# A two-helix minibinder on the surface of MraZ

The starting design is a 64-residue minibinder that lays two helices against the transcriptional regulator MraZ from Bacteroidota. Every structure and every effect on binding described here is computed rather than measured.

Target sequence: MTSLIGNIEAKVDAKGRAFVPAQFRRQLQDETKFILRKGLFHDCLVLYTEQAWNDIITVLRNNLSRWNRREEQIFRQFVAEADRIELEENGRMLIPKRYIDALQIDKDIRFVGADTVIEIWPINKVENTFIDADNFALEIENLMNIGKSTKD

Starting binder: SEDEELFSSLVRRAENYIRRLDDMLDHAELLSPDEVAQTKRLKRKAIVVHGQFRRALARAIAAQ

Backbone model:
Amino acid sequence: MTSLIGNIEAKVDAKGRAFVPAQFRRQLQDETKFILRKGLFHDCLVLYTEQAWNDIITVLRNNLSRWNRREEQIFRQFVAEADRIELEENGRMLIPKRYIDALQIDKDIRFVGADTVIEIWPINKVENTFIDADNFALEIENLMNIGKSTKD
Amino acid sequence: SEDEELFSSLVRRAENYIRRLDDMLDHAELLSPDEVAQTKRLKRKAIVVHGQFRRALARAIAAQ
């Protein structure tokens, strides 16, 4: 089980094609079939392996109630907006035009390893990757405490 | 706002879910190796989802 690590700038051509960096392809052991989806609450794309996709679906099902209309709408939209993609042998992928338009992707993107997924950011919208040092330390501290205590 | 209340609830729910996964890992002798591996993967994803809910909450607060 290998965590995806890396932060690599790349180019997107006029047709929406980009190369997944070789570093990530090696970490994924040359898997070619993925699920691509816009991030749920932020302006990036997320590239999932099949297992990572099944894991996120499981988490969402345990956290979004079918009995709340807004929560079920969030889940339905999450699933409905995903696309299956396949990398070419050389690592090239096609980013569907709807994502290019929605994120206003021009020519510069950044591939960011995020543990079990790869995030794809337009270079001008890399907000979640570059939290300032004070906020980053606080966020890590909060995450480390989630399973250990209840706070009110 | 309604968005603020929704995402505040989802943040707490994600925290409770993570606690349940940690409770399972604390009793890993009751789990198969595959179940332990899956629970660890789910916890990693739950932490990411929790972060996303917190960001949505922050955006809802800022929109007020």

Binder helix 1 runs along the target from Arg70 to Val59. Its Asp3 and Arg13 form salt bridges with target Arg70 and Glu71, while its Leu6, Leu10 and Tyr17 supply packing. Helix 2 crosses the target helix bearing Asp55, Ile56 and Val59, which it meets with Arg41, Leu42, Lys45, Ala46 and Val49, and continues to the target loop around Phe41. Each variant is made from the best design so far, the incumbent, and compared with it.

## The target helix around Val59

Y17W enlarges an aromatic side chain on binder helix 1, where the tyrosine rests against target Val59, Asn62 and Asn63. The variant is predicted to bind far more weakly, and the starting design stays. The complex cannot be modelled with confidence, so there are no new contacts to read. Plausibly the broader indole does not fit where the phenol lies against the target helix.

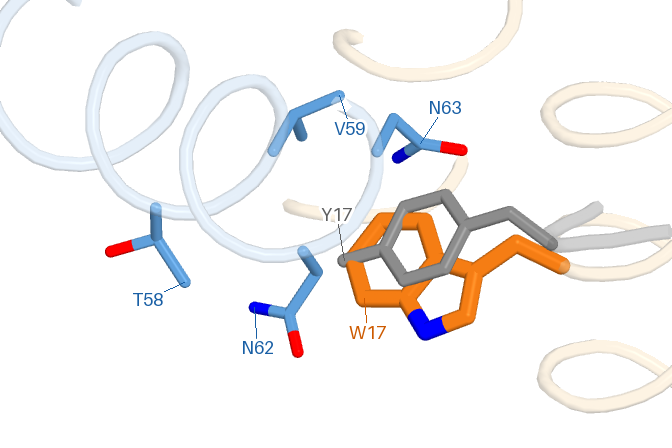
Y17W beside target Thr58, Val59, Asn62 and Asn63, with the old side chain in gray, the new one in orange and target residues in blue. These views use one predicted model apiece and draw its polar contacts as dashes; the discussion ignores those that don't recur across predictions.

On binder helix 2, L42H puts an imidazole in place of a leucine that leans on target Asp55 and Thr58. This ranks far lower and is dropped. No reliable placement of the binder emerges. Although the leucine's partners are polar, both have carbon atoms to pack against, and a flat, polar ring may cover them poorly while costing more to strip of water.

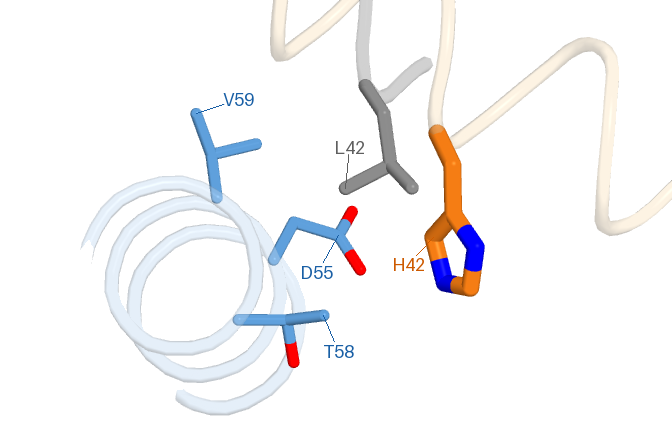
L42H with target Asp55, Thr58 and Val59.

## The target's Phe41 loop

R55E reverses a charge farther along binder helix 2, at an arginine with no persistent contact to the target. The mutation is computed to be favorable, and this variant becomes the incumbent. Binder Glu55 now lies against target Phe41, and the neighbors adjust: binder Gln52 gives up a hydrogen bond to target His42 and meets the same ring, while binder Phe7 trades that ring for target Ile74. Binder Arg44 also loses its packing against target Asp115. A carboxylate has no special attraction to a phenyl ring, so the benefit may come from this repacking, or from less repulsion among the binder's closely spaced arginines.

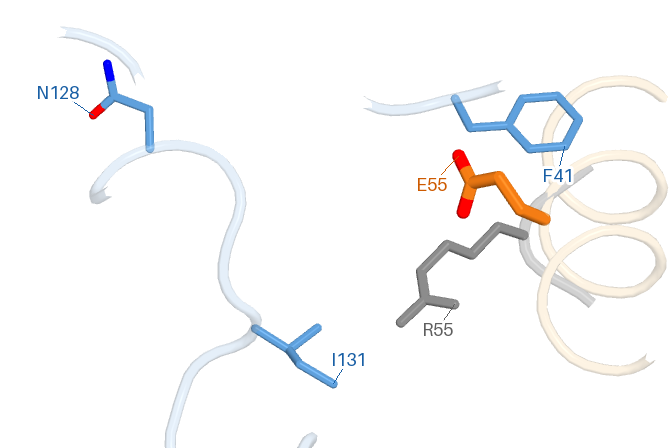
R55E with target Phe41, Asn128 and Ile131.

## Helix 1 along target Asn63 to Glu71

Binder Arg13 makes a salt bridge to target Glu71 and a hydrogen bond to the backbone of target Asn63; R13H substitutes a shorter, mostly neutral side chain. It is predicted to impair binding severely, so the arginine stays. The histidine keeps the hydrogen bond and touches target Asn63 and Leu64, but the salt bridge is gone and the binder shifts. Binder Glu2, Phe7 and Arg41 lose contacts with target Arg70, Ile74 and Asp55, respectively. The arginine's reach and charge probably help hold the whole binder in register.

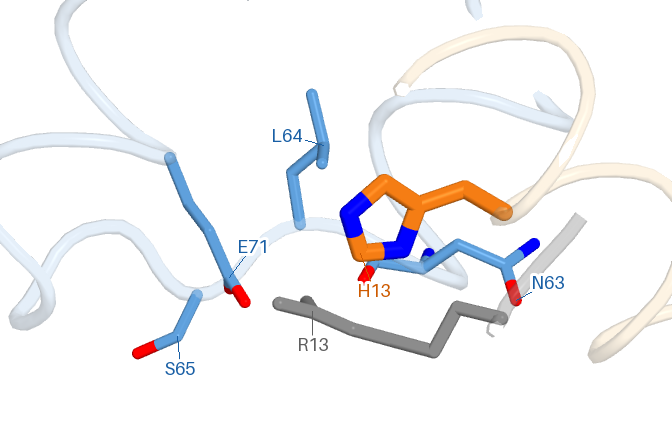
R13H among target Asn63, Leu64, Ser65 and Glu71.

Near the binder's N terminus, E2K reverses the charge of a glutamate whose backbone hydrogen-bonds to target Arg70. The ranking is essentially unchanged, and the mutation is not kept. Lysine makes the same bond, as one might expect of an interaction that uses the main chain.

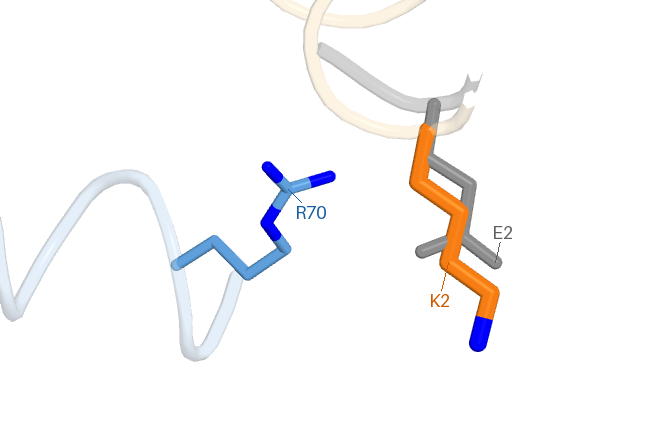
E2K next to target Arg70.

## Opposite target Val59 and Arg70

A46I adds bulk on binder helix 2, where the alanine methyl sits against target Val59. Predicted binding is much weaker, and the incumbent stands. The variant has no trustworthy docked position. Isoleucine against valine sounds like a good hydrophobic match, but if the helices already approach to within a methyl group, a branched side chain would push them apart.

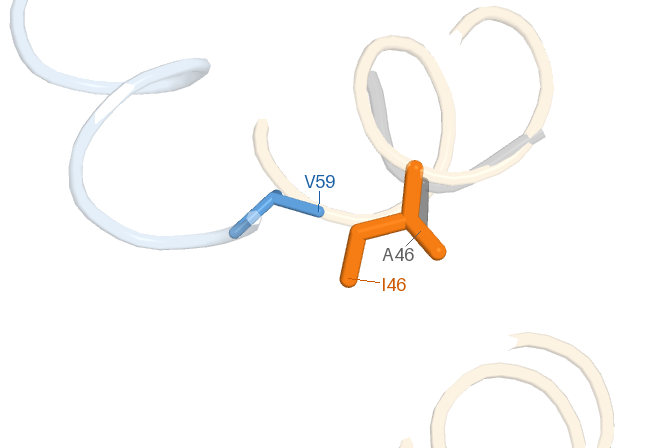
A46I laid onto the earlier design's pose, with target Val59.

E2Y offers an aromatic ring in place of binder Glu2, which holds target Arg70 through its backbone. This variant ranks level with the incumbent and is set aside. The tyrosine only grazes that arginine and the hydrogen bond is no longer evident, which suggests the bond contributes little.

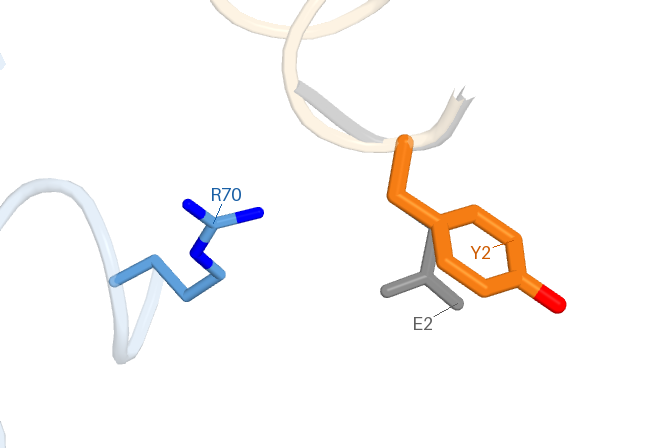
E2Y near target Arg70, with the old binder laid onto the new pose.

A46R replaces the binder's small contact with target Val59 by a long, flexible, charged side chain. The change is computed to be strongly unfavorable, and alanine is retained. As with isoleucine, the binder cannot be placed with any certainty. When such different side chains both fare badly, lack of room is the simplest inference.

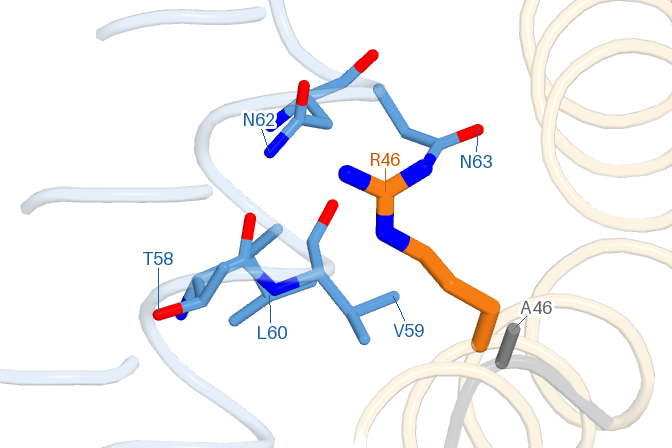
A46R laid onto the earlier design's pose, with target Thr58, Val59, Leu60, Asn62 and Asn63.

With E2N, the binder glutamate whose main chain meets target Arg70 becomes a shorter, neutral amide. Predicted binding holds steady, and the incumbent is unchanged. The asparagine preserves the backbone hydrogen bond. Acidic, basic, aromatic and neutral polar residues all serve about equally here, so this side chain appears to matter little to the interface.

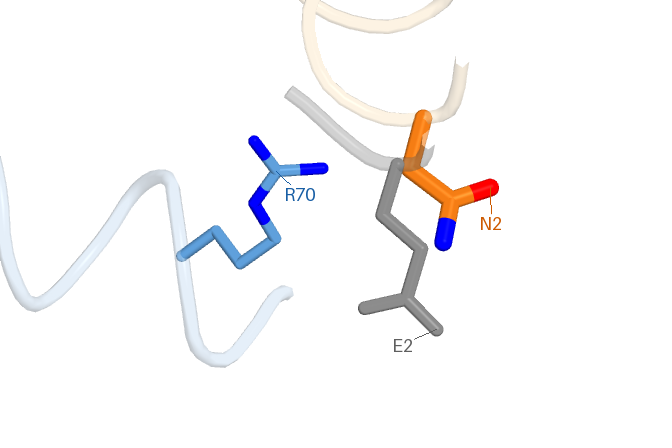
E2N alongside target Arg70.

## Acidic side chains on helix 1

E15I places a hydrophobic residue at binder Glu15, which touches target Ile146 in the starting design but has no lasting contact in the incumbent. The variant ranks about the same and is not carried forward. The isoleucine does settle against target Ile146. That residue lies near the target's C terminus, and a contact at this margin may be too exposed or mobile to add much.

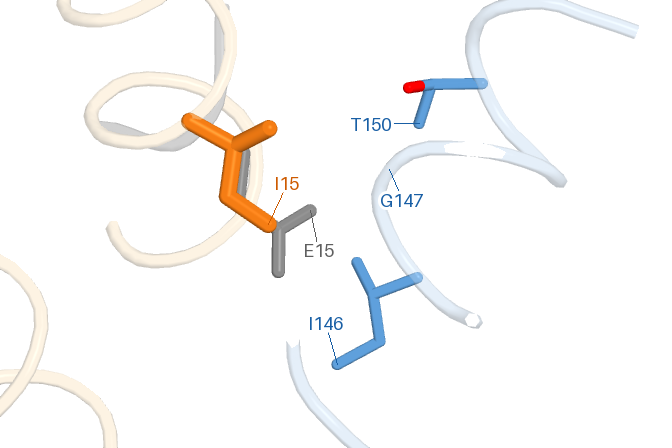
E15I with target Ile146, Gly147 and Thr150.

D3E lengthens binder Asp3, the salt-bridge partner of target Arg70, by one methylene. The variant is predicted to bind more weakly, so aspartate remains. Glutamate hardly engages that arginine, and both the backbone bond from binder Glu2 and the packing of binder Arg41 against target Asp55 disappear. Since the charge is the same, geometry is the likely cause: the shorter side chain seems to put its carboxylate where the target can use it.

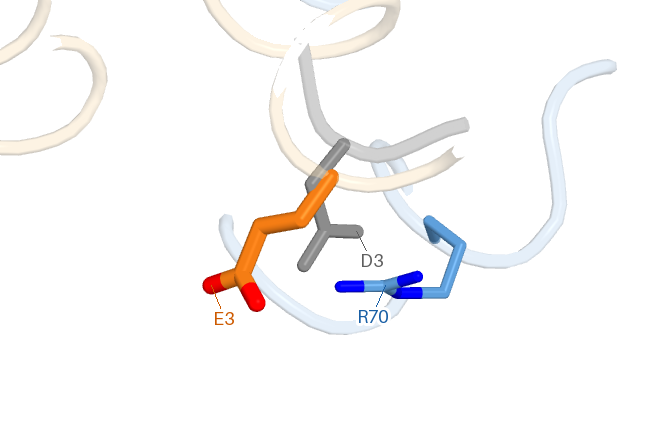
D3E opposite target Arg70.

## Between the target's Phe41 loop and Ile56

Q52W introduces an indole on binder helix 2, where the glutamine lies against target Leu40 and Phe41. The mutation is predicted to improve binding, and it joins R55E in a new incumbent. Binder Trp52 keeps those partners and extends to target Ile56 and Phe78, although binder Arg41 loses its packing against target Asp55. The tryptophan's partners are all nonpolar, and a large ring probably buries their surface more completely than an amide can.

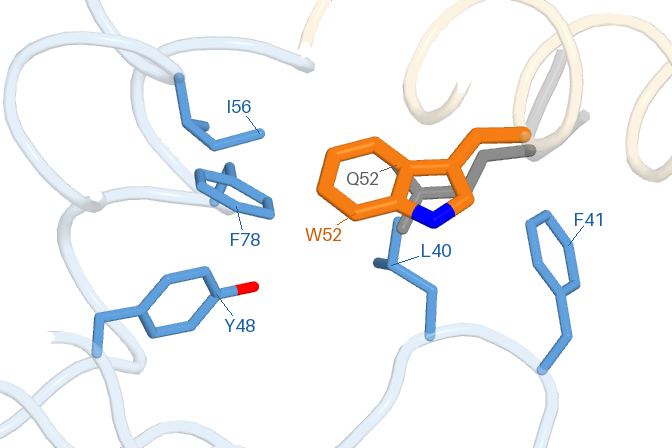
Q52W among target Leu40, Phe41, Tyr48, Ile56 and Phe78.

## Along the target helix from Gln51 to Asn63

R41Y exchanges charge for an aromatic ring at binder Arg41, which forms a salt bridge with target Asp55 and both touches and hydrogen-bonds to target Gln51. The computed effect is neutral, and the arginine is kept. Tyrosine spreads across target Met1, Gln51, Asp55 and Thr116, while binder Gln38 picks up a hydrogen bond to target Asp55. Either the new contacts offset the lost ones, or the salt bridge is worth little.

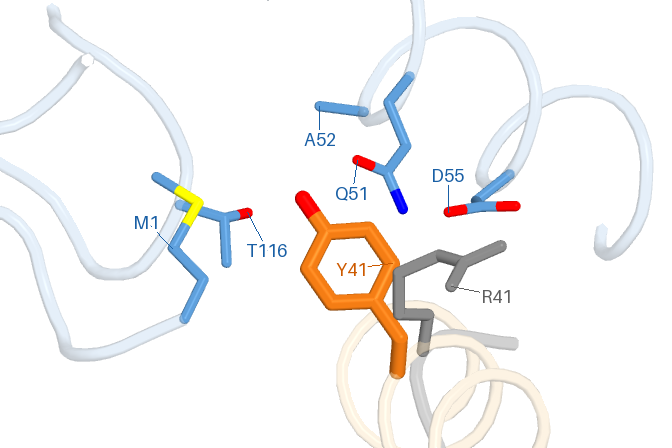
R41Y with target Met1, Gln51, Ala52, Asp55 and Thr116.

Y17N removes the binder ring that covers target Val59, Asn62 and Asn63. It ranks on a par with the incumbent, which stays. Asparagine only brushes target Val59 and Asn63. Elsewhere, binder Arg41 regains packing with target Asp55 but loses its bond to target Gln51, binder Arg44 hydrogen-bonds to target Ser3, and binder Trp52 reaches target Leu60. These adjustments may compensate. The position seems to tolerate shrinking better than growing, though Y17W is judged in an earlier background.

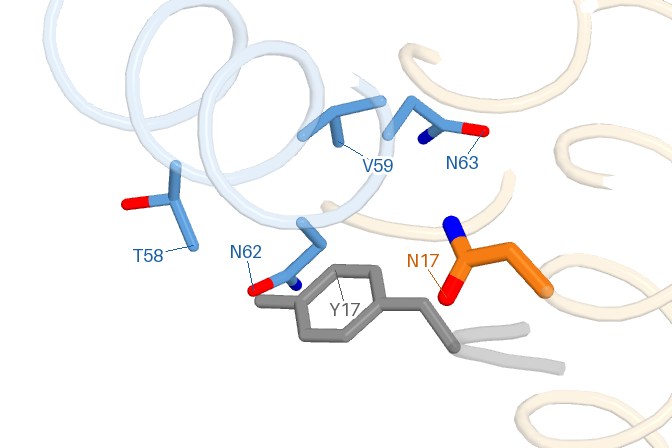
Y17N beside target Thr58, Val59, Asn62 and Asn63.

R41A cuts binder Arg41 back to a methyl, removing the group that bonds with target Gln51 and Asp55. There is no appreciable change in predicted binding, and the variant is not adopted. Alanine scarcely reaches target Asp55, which again accepts a hydrogen bond from binder Gln38. Together with the tyrosine result, this argues that the arginine is dispensable, perhaps because the glutamine can stand in.

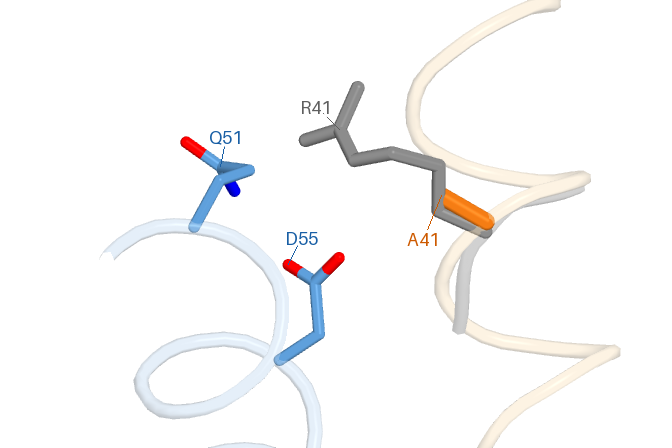
R41A with target Gln51 and Asp55.

K45A truncates a binder lysine that stretches over target Ala52, Asp55 and Ile56 and hydrogen-bonds to target Thr116. The variant ranks much as the incumbent does, and lysine is retained. Alanine still meets target Asp55 and Ile56, and binder Val48 gains a contact with the latter, while binder Arg41 loses its bond to target Gln51. Packing close to the helix backbone may matter more here than the lysine's charged tip.

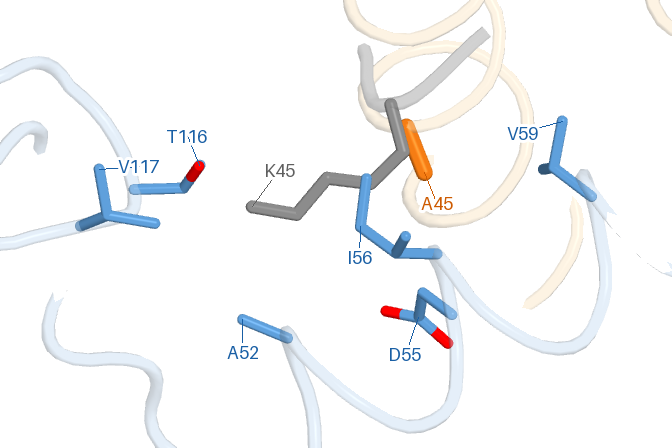
K45A with target Ala52, Asp55, Ile56, Val59, Thr116 and Val117.

## The whole interface

The best design is R55E/Q52W. It ranks far higher than the starting design, and its interface is predicted with confidence.

Final binder: SEDEELFSSLVRRAENYIRRLDDMLDHAELLSPDEVAQTKRLKRKAIVVHGWFREALARAIAAQ

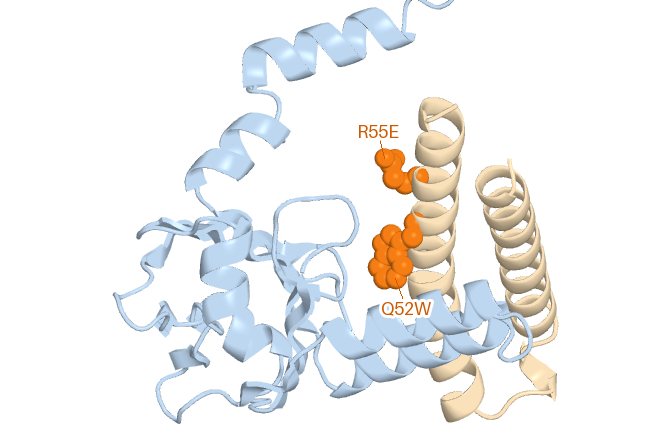
The final complex, with the target in pale blue, the binder in pale orange and the side chains from R55E/Q52W as orange spheres.

Against this face of MraZ, the predictions favor a large aromatic residue at binder position 52, reaching the nonpolar patch of target Leu40, Phe41, Ile56 and Phe78. Nearby, they prefer glutamate to arginine at binder position 55. On helix 1 they favor charged side chains of a particular length: aspartate at position 3 for target Arg70, and arginine at position 13 for target Glu71 and the Asn63 backbone. Where helix 2 crosses the target helix, they favor leucine over histidine at binder position 42 and a residue as small as alanine at 46.

The changes to avoid are added bulk opposite target Val59, at binder position 17 or 46, and substitutions that disturb the helix 1 salt bridges, even conservative ones. Binder positions 2, 15, 41 and 45 accept each single mutation tried, as 17 accepts asparagine, so they look like the places with most freedom to vary at little cost in predicted binding.